Side-chain preferences of a minibinder against a Marinagarivorans RanBP2-type domain-containing protein

A tryptophan in a loop, with a tyrosine and a phenylalanine nearby, is the most distinctive residue of the site considered here on a RanBP2-type domain-containing protein from Marinagarivorans. The rest of the site is largely helical and mixes nonpolar side chains with polar and acidic ones.

The target sequence, which may be one domain of the protein, is: MKLVYSHQNAILVENAKSLLLSEGIDVQLRNEHLAAGAGDLAPMDCWLELWVVNEKDFERADGLIQALTSEEKLEDWVCPNCREKNYPSFKLCWNCQHKVA

The starting design, a minibinder of 70 residues, is: SAALRFRYAIRINRIMEQYERNGGRNYSVLRLALRELVRDLSKRVIAILARLWARESRDVAAVLRELANQ

The binder's first helix runs from the target's helices to the loop bearing Tyr87, Phe90 and Trp94. Its second helix also meets that loop, and its third lies against target Ile11. Each mutant carries one or two swaps in the binder and is compared with the running best, initially the starting design. All structures and changes in binding come from computation, and none has been measured.

The first mutant is Asn22Gln, at a first-helix position that rests against target Trp94. It ranks about level with the starting design and is not kept. Glutamine meets the same tryptophan, so its extra methylene group appears to fit without adding anything.

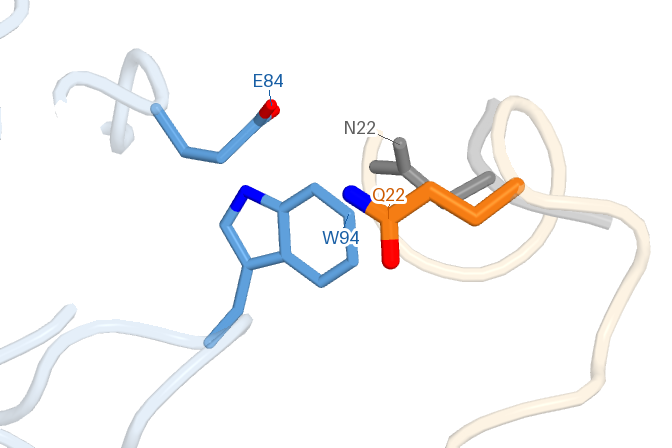
Asn22Gln beside target Glu84 and Trp94, with the old side chain in gray, the new one in orange and target residues in blue. Only one of the repeated predictions is pictured each time, with dashes for its possible hydrogen bonds; a bond that most other predictions lack is treated as absent in the text.

In Ile15Met + Glu36Tyr, the original isoleucine touches target Phe90, and the glutamate, in the second helix, forms a salt bridge with target Lys91. Predicted binding is essentially unchanged, and the starting design stays. Methionine only grazes Phe90, while tyrosine lies against Lys91. The charge pair may be dispensable, although the two swaps could be offsetting each other.

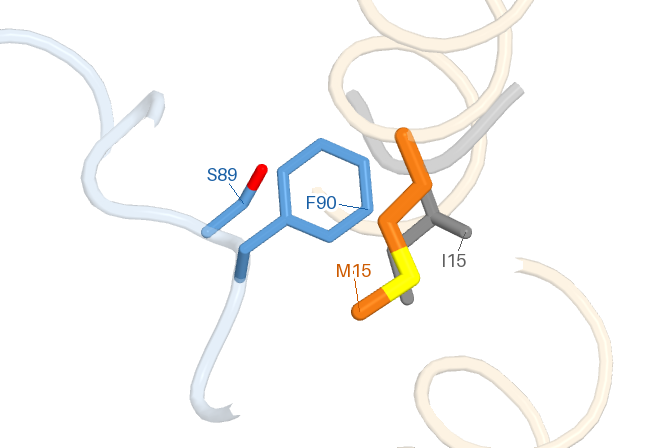
Ile15Met with target Ser89 and Phe90.

Arg14Asn + Gln18Leu replaces two first-helix residues that hydrogen bond to the target backbone. Arg14 does so at Glu72 and also touches Tyr87, while Gln18 does so at Lys85 and touches Trp94. The pair is computed to be neutral and is set aside. Asn14 still reaches Tyr87, and Leu18 sits against Phe90 and Trp94, so nonpolar contact may compensate for the missing hydrogen bonds.

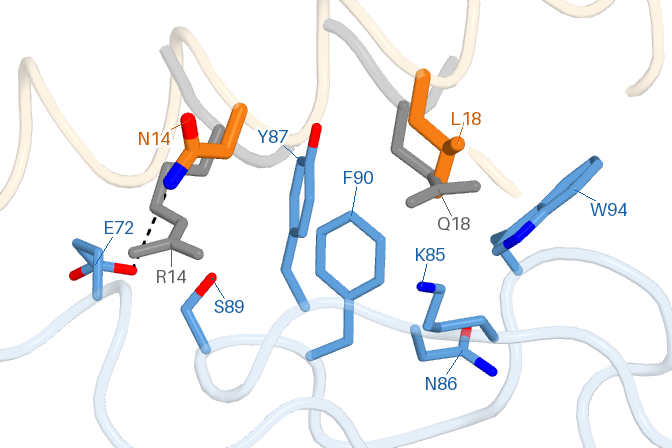
Arg14Asn + Gln18Leu among target residues including Glu72, Lys85, Tyr87, Phe90 and Trp94.

Leu32Glu changes a second-helix leucine that only brushes target Leu92 and Gln97. This mutant is predicted to bind better and becomes the running best. The glutamate has no lasting partner on the target; elsewhere, binder Asn26 gains a hydrogen bond to target Gln97, and binder Arg14 loses its bond to the Glu72 backbone. A charged residue may suit this peripheral position better than leucine, but the contacts offer no direct explanation.

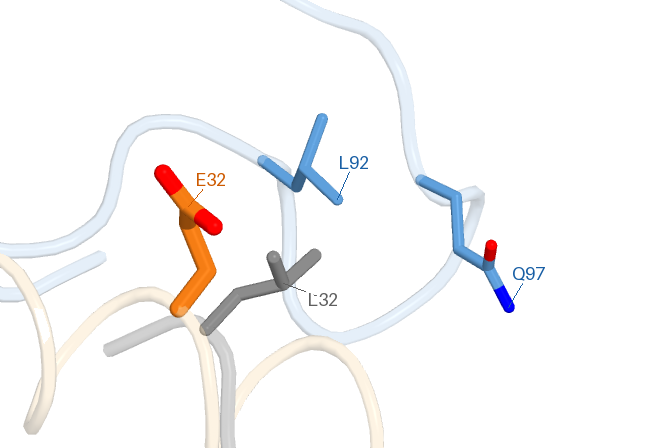
Leu32Glu near target Leu92 and Gln97.

Phe6Ala removes a first-helix ring that sits among target Tyr5, Asn15, Ala16, Leu19, Leu68 and Thr69. The mutant ranks far lower, and no reliable bound arrangement emerges. A methyl group presumably leaves much of this largely nonpolar pocket empty.

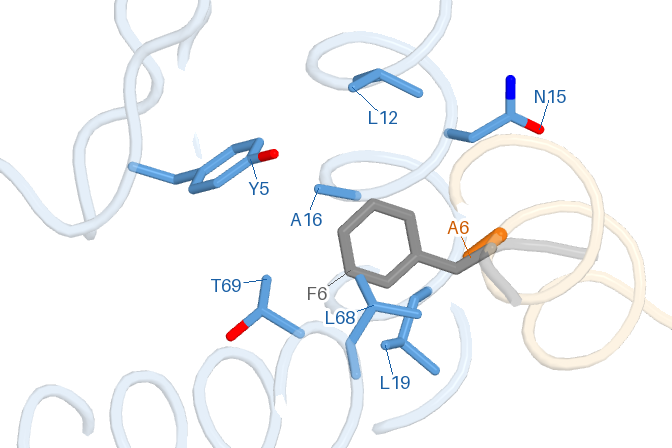
Phe6Ala with target Tyr5, Leu12, Asn15, Ala16, Leu19, Leu68 and Thr69.

One helical turn along, Ala9Trp enlarges a residue that lies against target Asn15. The swap is predicted to impair binding severely. The binder can no longer be placed with confidence, so the new contacts are unknown, but there is probably too little room for an indole between the two helices.

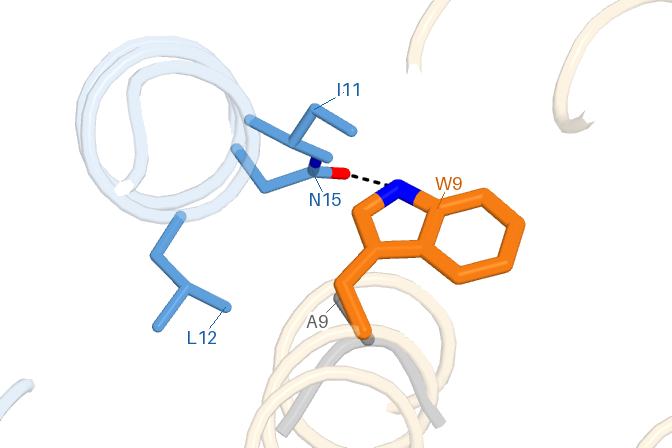
Ala9Trp with target Ile11, Leu12 and Asn15.

In the third helix, Glu56Pro replaces a side chain touching target Asn9 and Ile11. It is computed to be unfavorable. Proline contacts target Ile11 and Met44, and the neighboring binder Arg55 loses its salt bridge to target Glu14. Because proline lacks the backbone amide hydrogen that a helix uses, local distortion is a plausible cause.

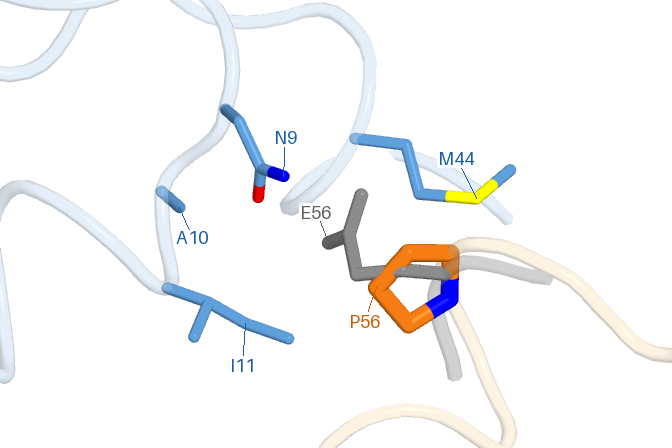
Glu56Pro with target Asn9, Ala10, Ile11 and Met44.

Phe6Leu + Ile15Gly alters both the ring in the pocket between the target's helices and the isoleucine facing target Phe90. The mutant is predicted to bind far worse, and its position on the target is uncertain. Both swaps remove nonpolar surface, and glycine also tends to loosen a helix, but this comparison alone cannot divide the loss between them.

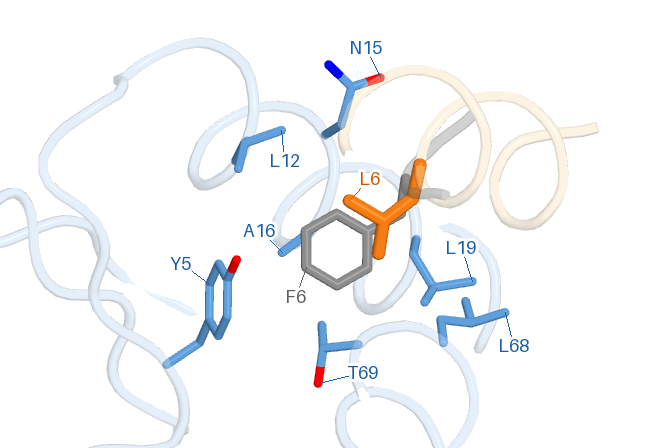
The Phe6Leu swap of the pair, with target residues including Tyr5, Leu19, Leu68 and Thr69.

Phe6Leu is then made alone, replacing the same pocket residue while binder Ile15 stays. It ranks lower than the running best, though less drastically than the pair. Leucine keeps target Asn15, Ala16 and Leu68 but misses Tyr5, Leu19 and Thr69, and binder Ala9 loses touch with Asn15. The order of phenylalanine, then leucine, then alanine suggests that filling the pocket matters. The comparison also implies that Ile15Gly adds a penalty, at least alongside Leu6.

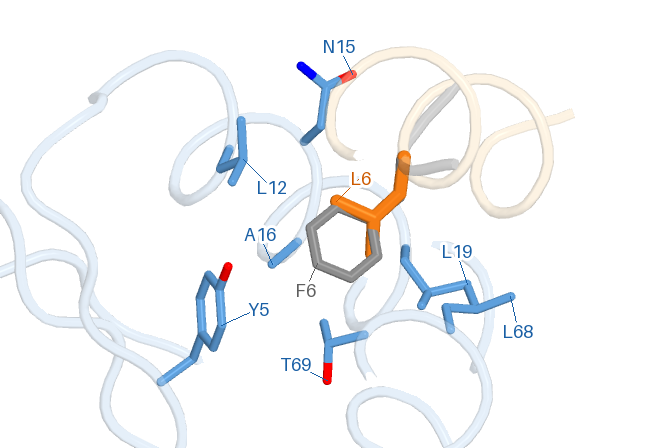
Phe6Leu alone, with target Tyr5, Leu12, Asn15, Ala16, Leu19, Leu68 and Thr69.

Arg5Tyr + Leu52Met changes a first-helix arginine that skims target Asn15 and Ser18, and a third-helix leucine resting on target Ile11. The pair is computed to be favorable and joins Leu32Glu in the running best. Binder Tyr5 makes only marginal contact with Asn15, as does Met52 with Ile11 and Asn15. Farther away, binder Arg14 regains its hydrogen bond to the target backbone at Glu72 and Gln18 gains one at Tyr87, while Ala9 parts from Asn15. A small shift in how the binder sits may be responsible, and neither swap can be credited alone.

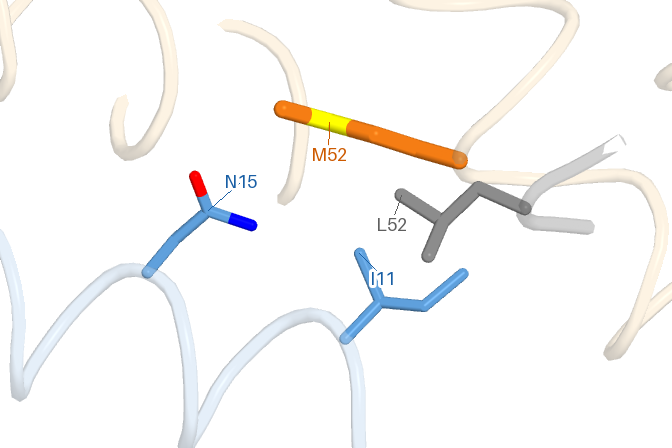
Leu52Met with target Ile11 and Asn15.

Trp53Phe + Glu56Val changes two third-helix residues that both touch target Ile11, the glutamate also reaching Asn9. The ranking hardly moves, and neither swap is retained. Both new side chains keep Ile11; binder Met52 settles against target Ile11 and Asn15, and binder Asn13 against Asn9, while Arg14 loses its packing with Glu72. This patch seems tolerant of smaller nonpolar residues, which points to proline itself as the earlier difficulty at position 56.

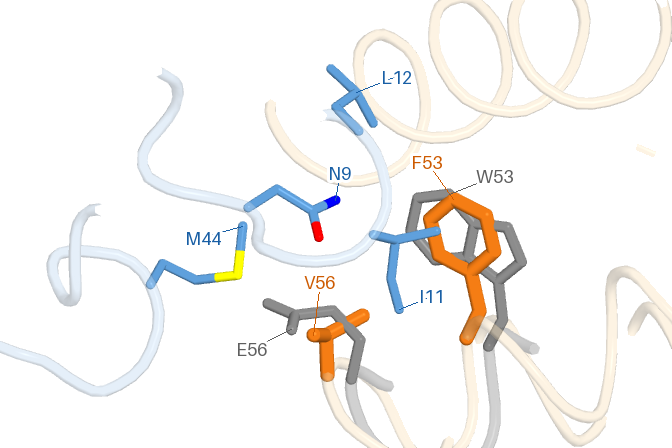
Trp53Phe + Glu56Val with target Asn9, Ile11, Leu12 and Met44.

Facing the aromatic loop, Ile15His + Asn22Glu replaces residues that lie on target Phe90 and Trp94, respectively. The mutant is predicted to bind about as well as the running best, which stands. Histidine keeps Phe90, and glutamate adds a hydrogen bond to its contact with Trp94. Binder Gln18, however, loses its bond to the Tyr87 backbone and Val29 leaves target Gln97, so gains and losses may cancel.

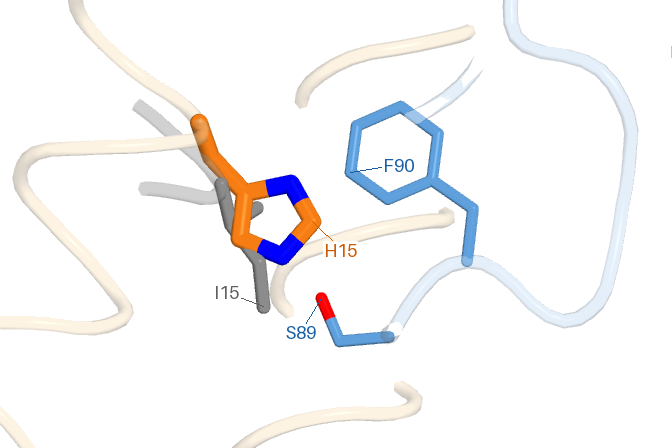
Ile15His with target Ser89 and Phe90.

Ala2Ile + Arg7Gly lies near the start of the first helix, where the alanine touches target Ser18 and Leu19 and the arginine forms a salt bridge with target Glu71. The combination is computed to be strongly unfavorable. Isoleucine keeps both contacts and adds target Ser22, but glycine has no steady partner, and binder Arg55 loses its bridge to Glu14. Losing the Glu71 pairing and making the helix more flexible is a likely explanation, though crowding by isoleucine cannot be excluded.

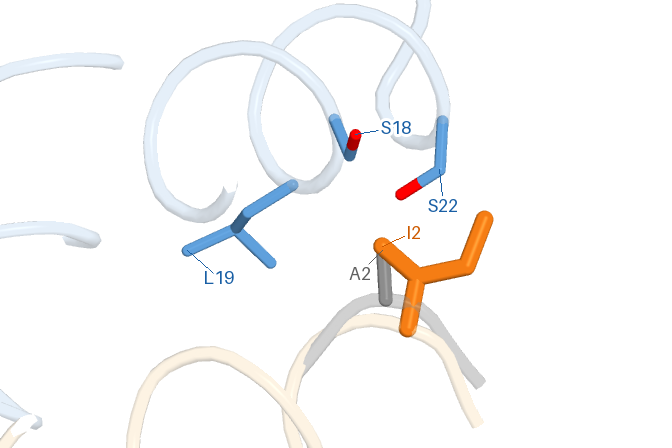
Ala2Ile with target Ser18, Leu19 and Ser22.

In Ile10Leu + Ser28Glu, the first-helix isoleucine contacts target Thr69 and Glu72, and the second-helix serine scarcely reaches target Gln97. This mutant ranks higher, and both swaps are carried forward. Leucine adds target Leu12 and Leu68 to the earlier contacts, whereas Glu28 has no persistent partner. Binder Arg11 and Ile15 now meet target Tyr87 and Gln18 meets Asn86, although Val29 leaves Gln97. Leucine branches farther from the backbone and may fit this nonpolar surface better, but its effect is not separated from that of the glutamate.

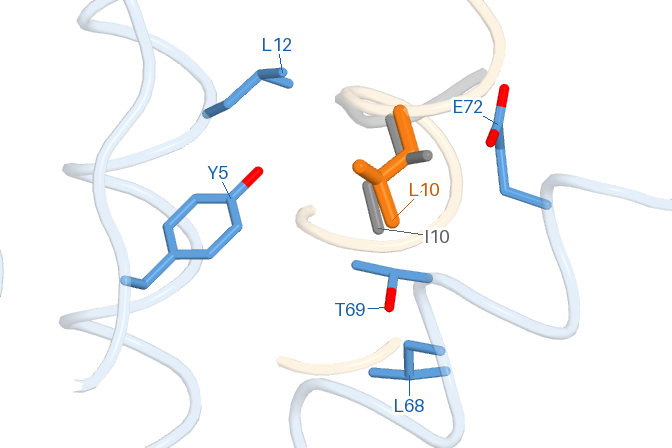
Ile10Leu with target Tyr5, Leu12, Leu68, Thr69 and Glu72.

Met16Gln + Asn22Lys changes a first-helix methionine in faint contact with target Asn9, and the asparagine that now both touches target Trp94 and hydrogen bonds to the Asn95 backbone. No clear change in binding is predicted, so the pair is dropped. Gln16 remains marginal, while Lys22 stretches along target Tyr87, Phe90 and Trp94. Binder Ile15, Arg21 and Glu32 gain loop contacts, but Arg11 and Arg14 lose Tyr87, and Arg14 also loses a salt bridge to target Asp76. Contact seems to be redistributed without net benefit.

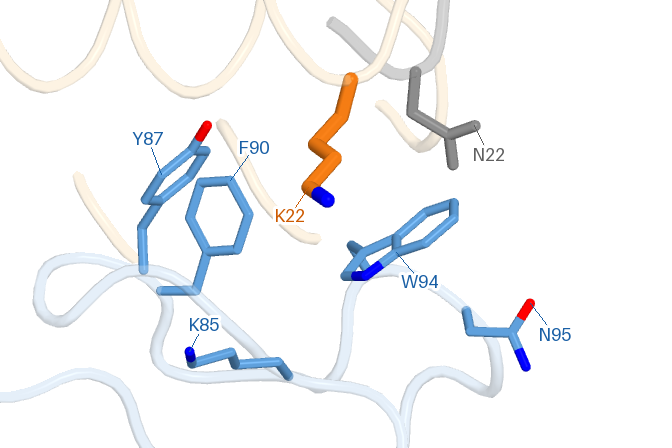
Asn22Lys with target Lys85, Tyr87, Phe90, Trp94 and Asn95.

Leu10Pro replaces the leucine lying against target Leu12, Leu68, Thr69 and Glu72. The mutant is predicted to bind much worse and yields no trustworthy model of the complex. Proline probably disrupts the first helix while also removing the leucine's reach.

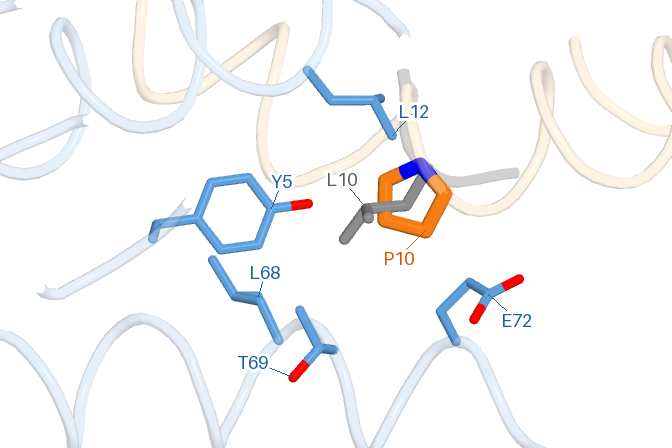
Leu10Pro, laid onto the earlier design's pose, with target Tyr5, Leu12, Leu68, Thr69 and Glu72.

Glu17Asp shortens a first-helix side chain that only just reaches target His7. It ranks alongside the running best and is not adopted. Aspartate makes no stable contact, although binder Asn22 gains a hydrogen bond to the backbone of target Trp94. Position 17 appears too peripheral for this difference in length to matter.

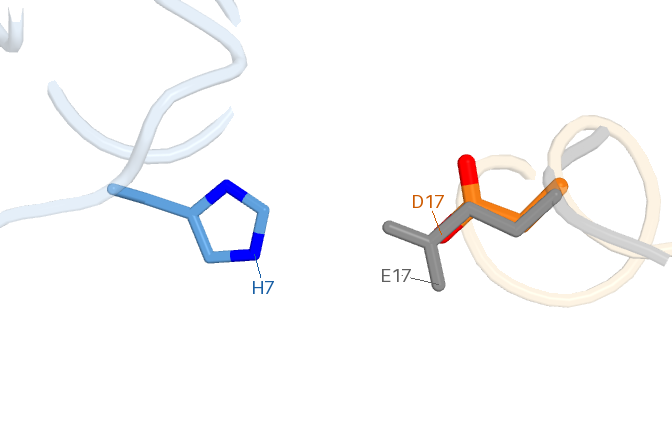
Glu17Asp beside target His7.

Arg55Met replaces the third-helix arginine that forms a salt bridge with target Glu14. Computed binding stays about the same, and the running best is unchanged. Methionine does not engage the target steadily, while binder Met52 gains contact with Ile11. The bridge thus seems dispensable, and its loss is unlikely by itself to explain the results for Glu56Pro or Ala2Ile + Arg7Gly.

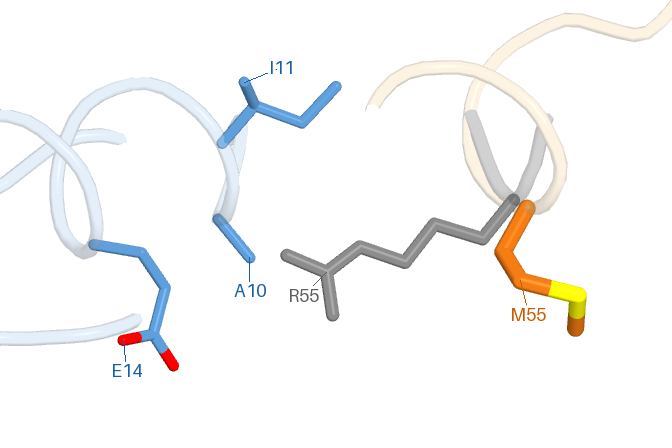
Arg55Met with target Ala10, Ile11 and Glu14.

The best design overall is Arg5Tyr + Ile10Leu + Ser28Glu + Leu32Glu + Leu52Met. It ranks far higher than the starting design, and its interface is predicted with confidence.

Its sequence is: SAALYFRYALRINRIMEQYERNGGRNYEVLREALRELVRDLSKRVIAILARMWARESRDVAAVLRELANQ

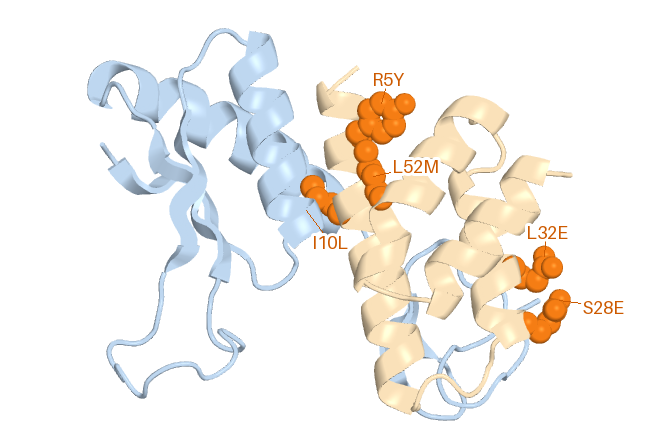
The whole final complex, with the target in pale blue, the binder in pale orange and side chains that differ from the start as orange spheres.

The predictions favor a binder whose first helix runs unbroken across both parts of the site. Against the target's helices, position 6 needs a large nonpolar side chain, phenylalanine being the best of those tried, and position 9 does far better with alanine than with tryptophan. The preferred design also places Leu10 against target Leu12 and Leu68, and pairs binder Arg7 and Arg11 with target Glu71, and Arg14 with Glu72 and Asp76. None of those arginines is tested singly, and Arg14 can be replaced without apparent cost in one paired swap.

At the aromatic loop, the predictions favor side chains at binder positions 15, 18 and 22 large enough to cover target Tyr87, Phe90 and Trp94, with considerable freedom in their chemistry. The third helix is similarly tolerant around target Ile11 and does not seem to need its salt bridge. At the rim, glutamate is favored over leucine at position 32, while binder Tyr5, Glu28 and Met52 are supported only as members of pairs. The changes to avoid are a smaller residue at position 6, great bulk at position 9, proline in the contacting helices and, on the less direct evidence of paired swaps, glycine at positions 7 and 15.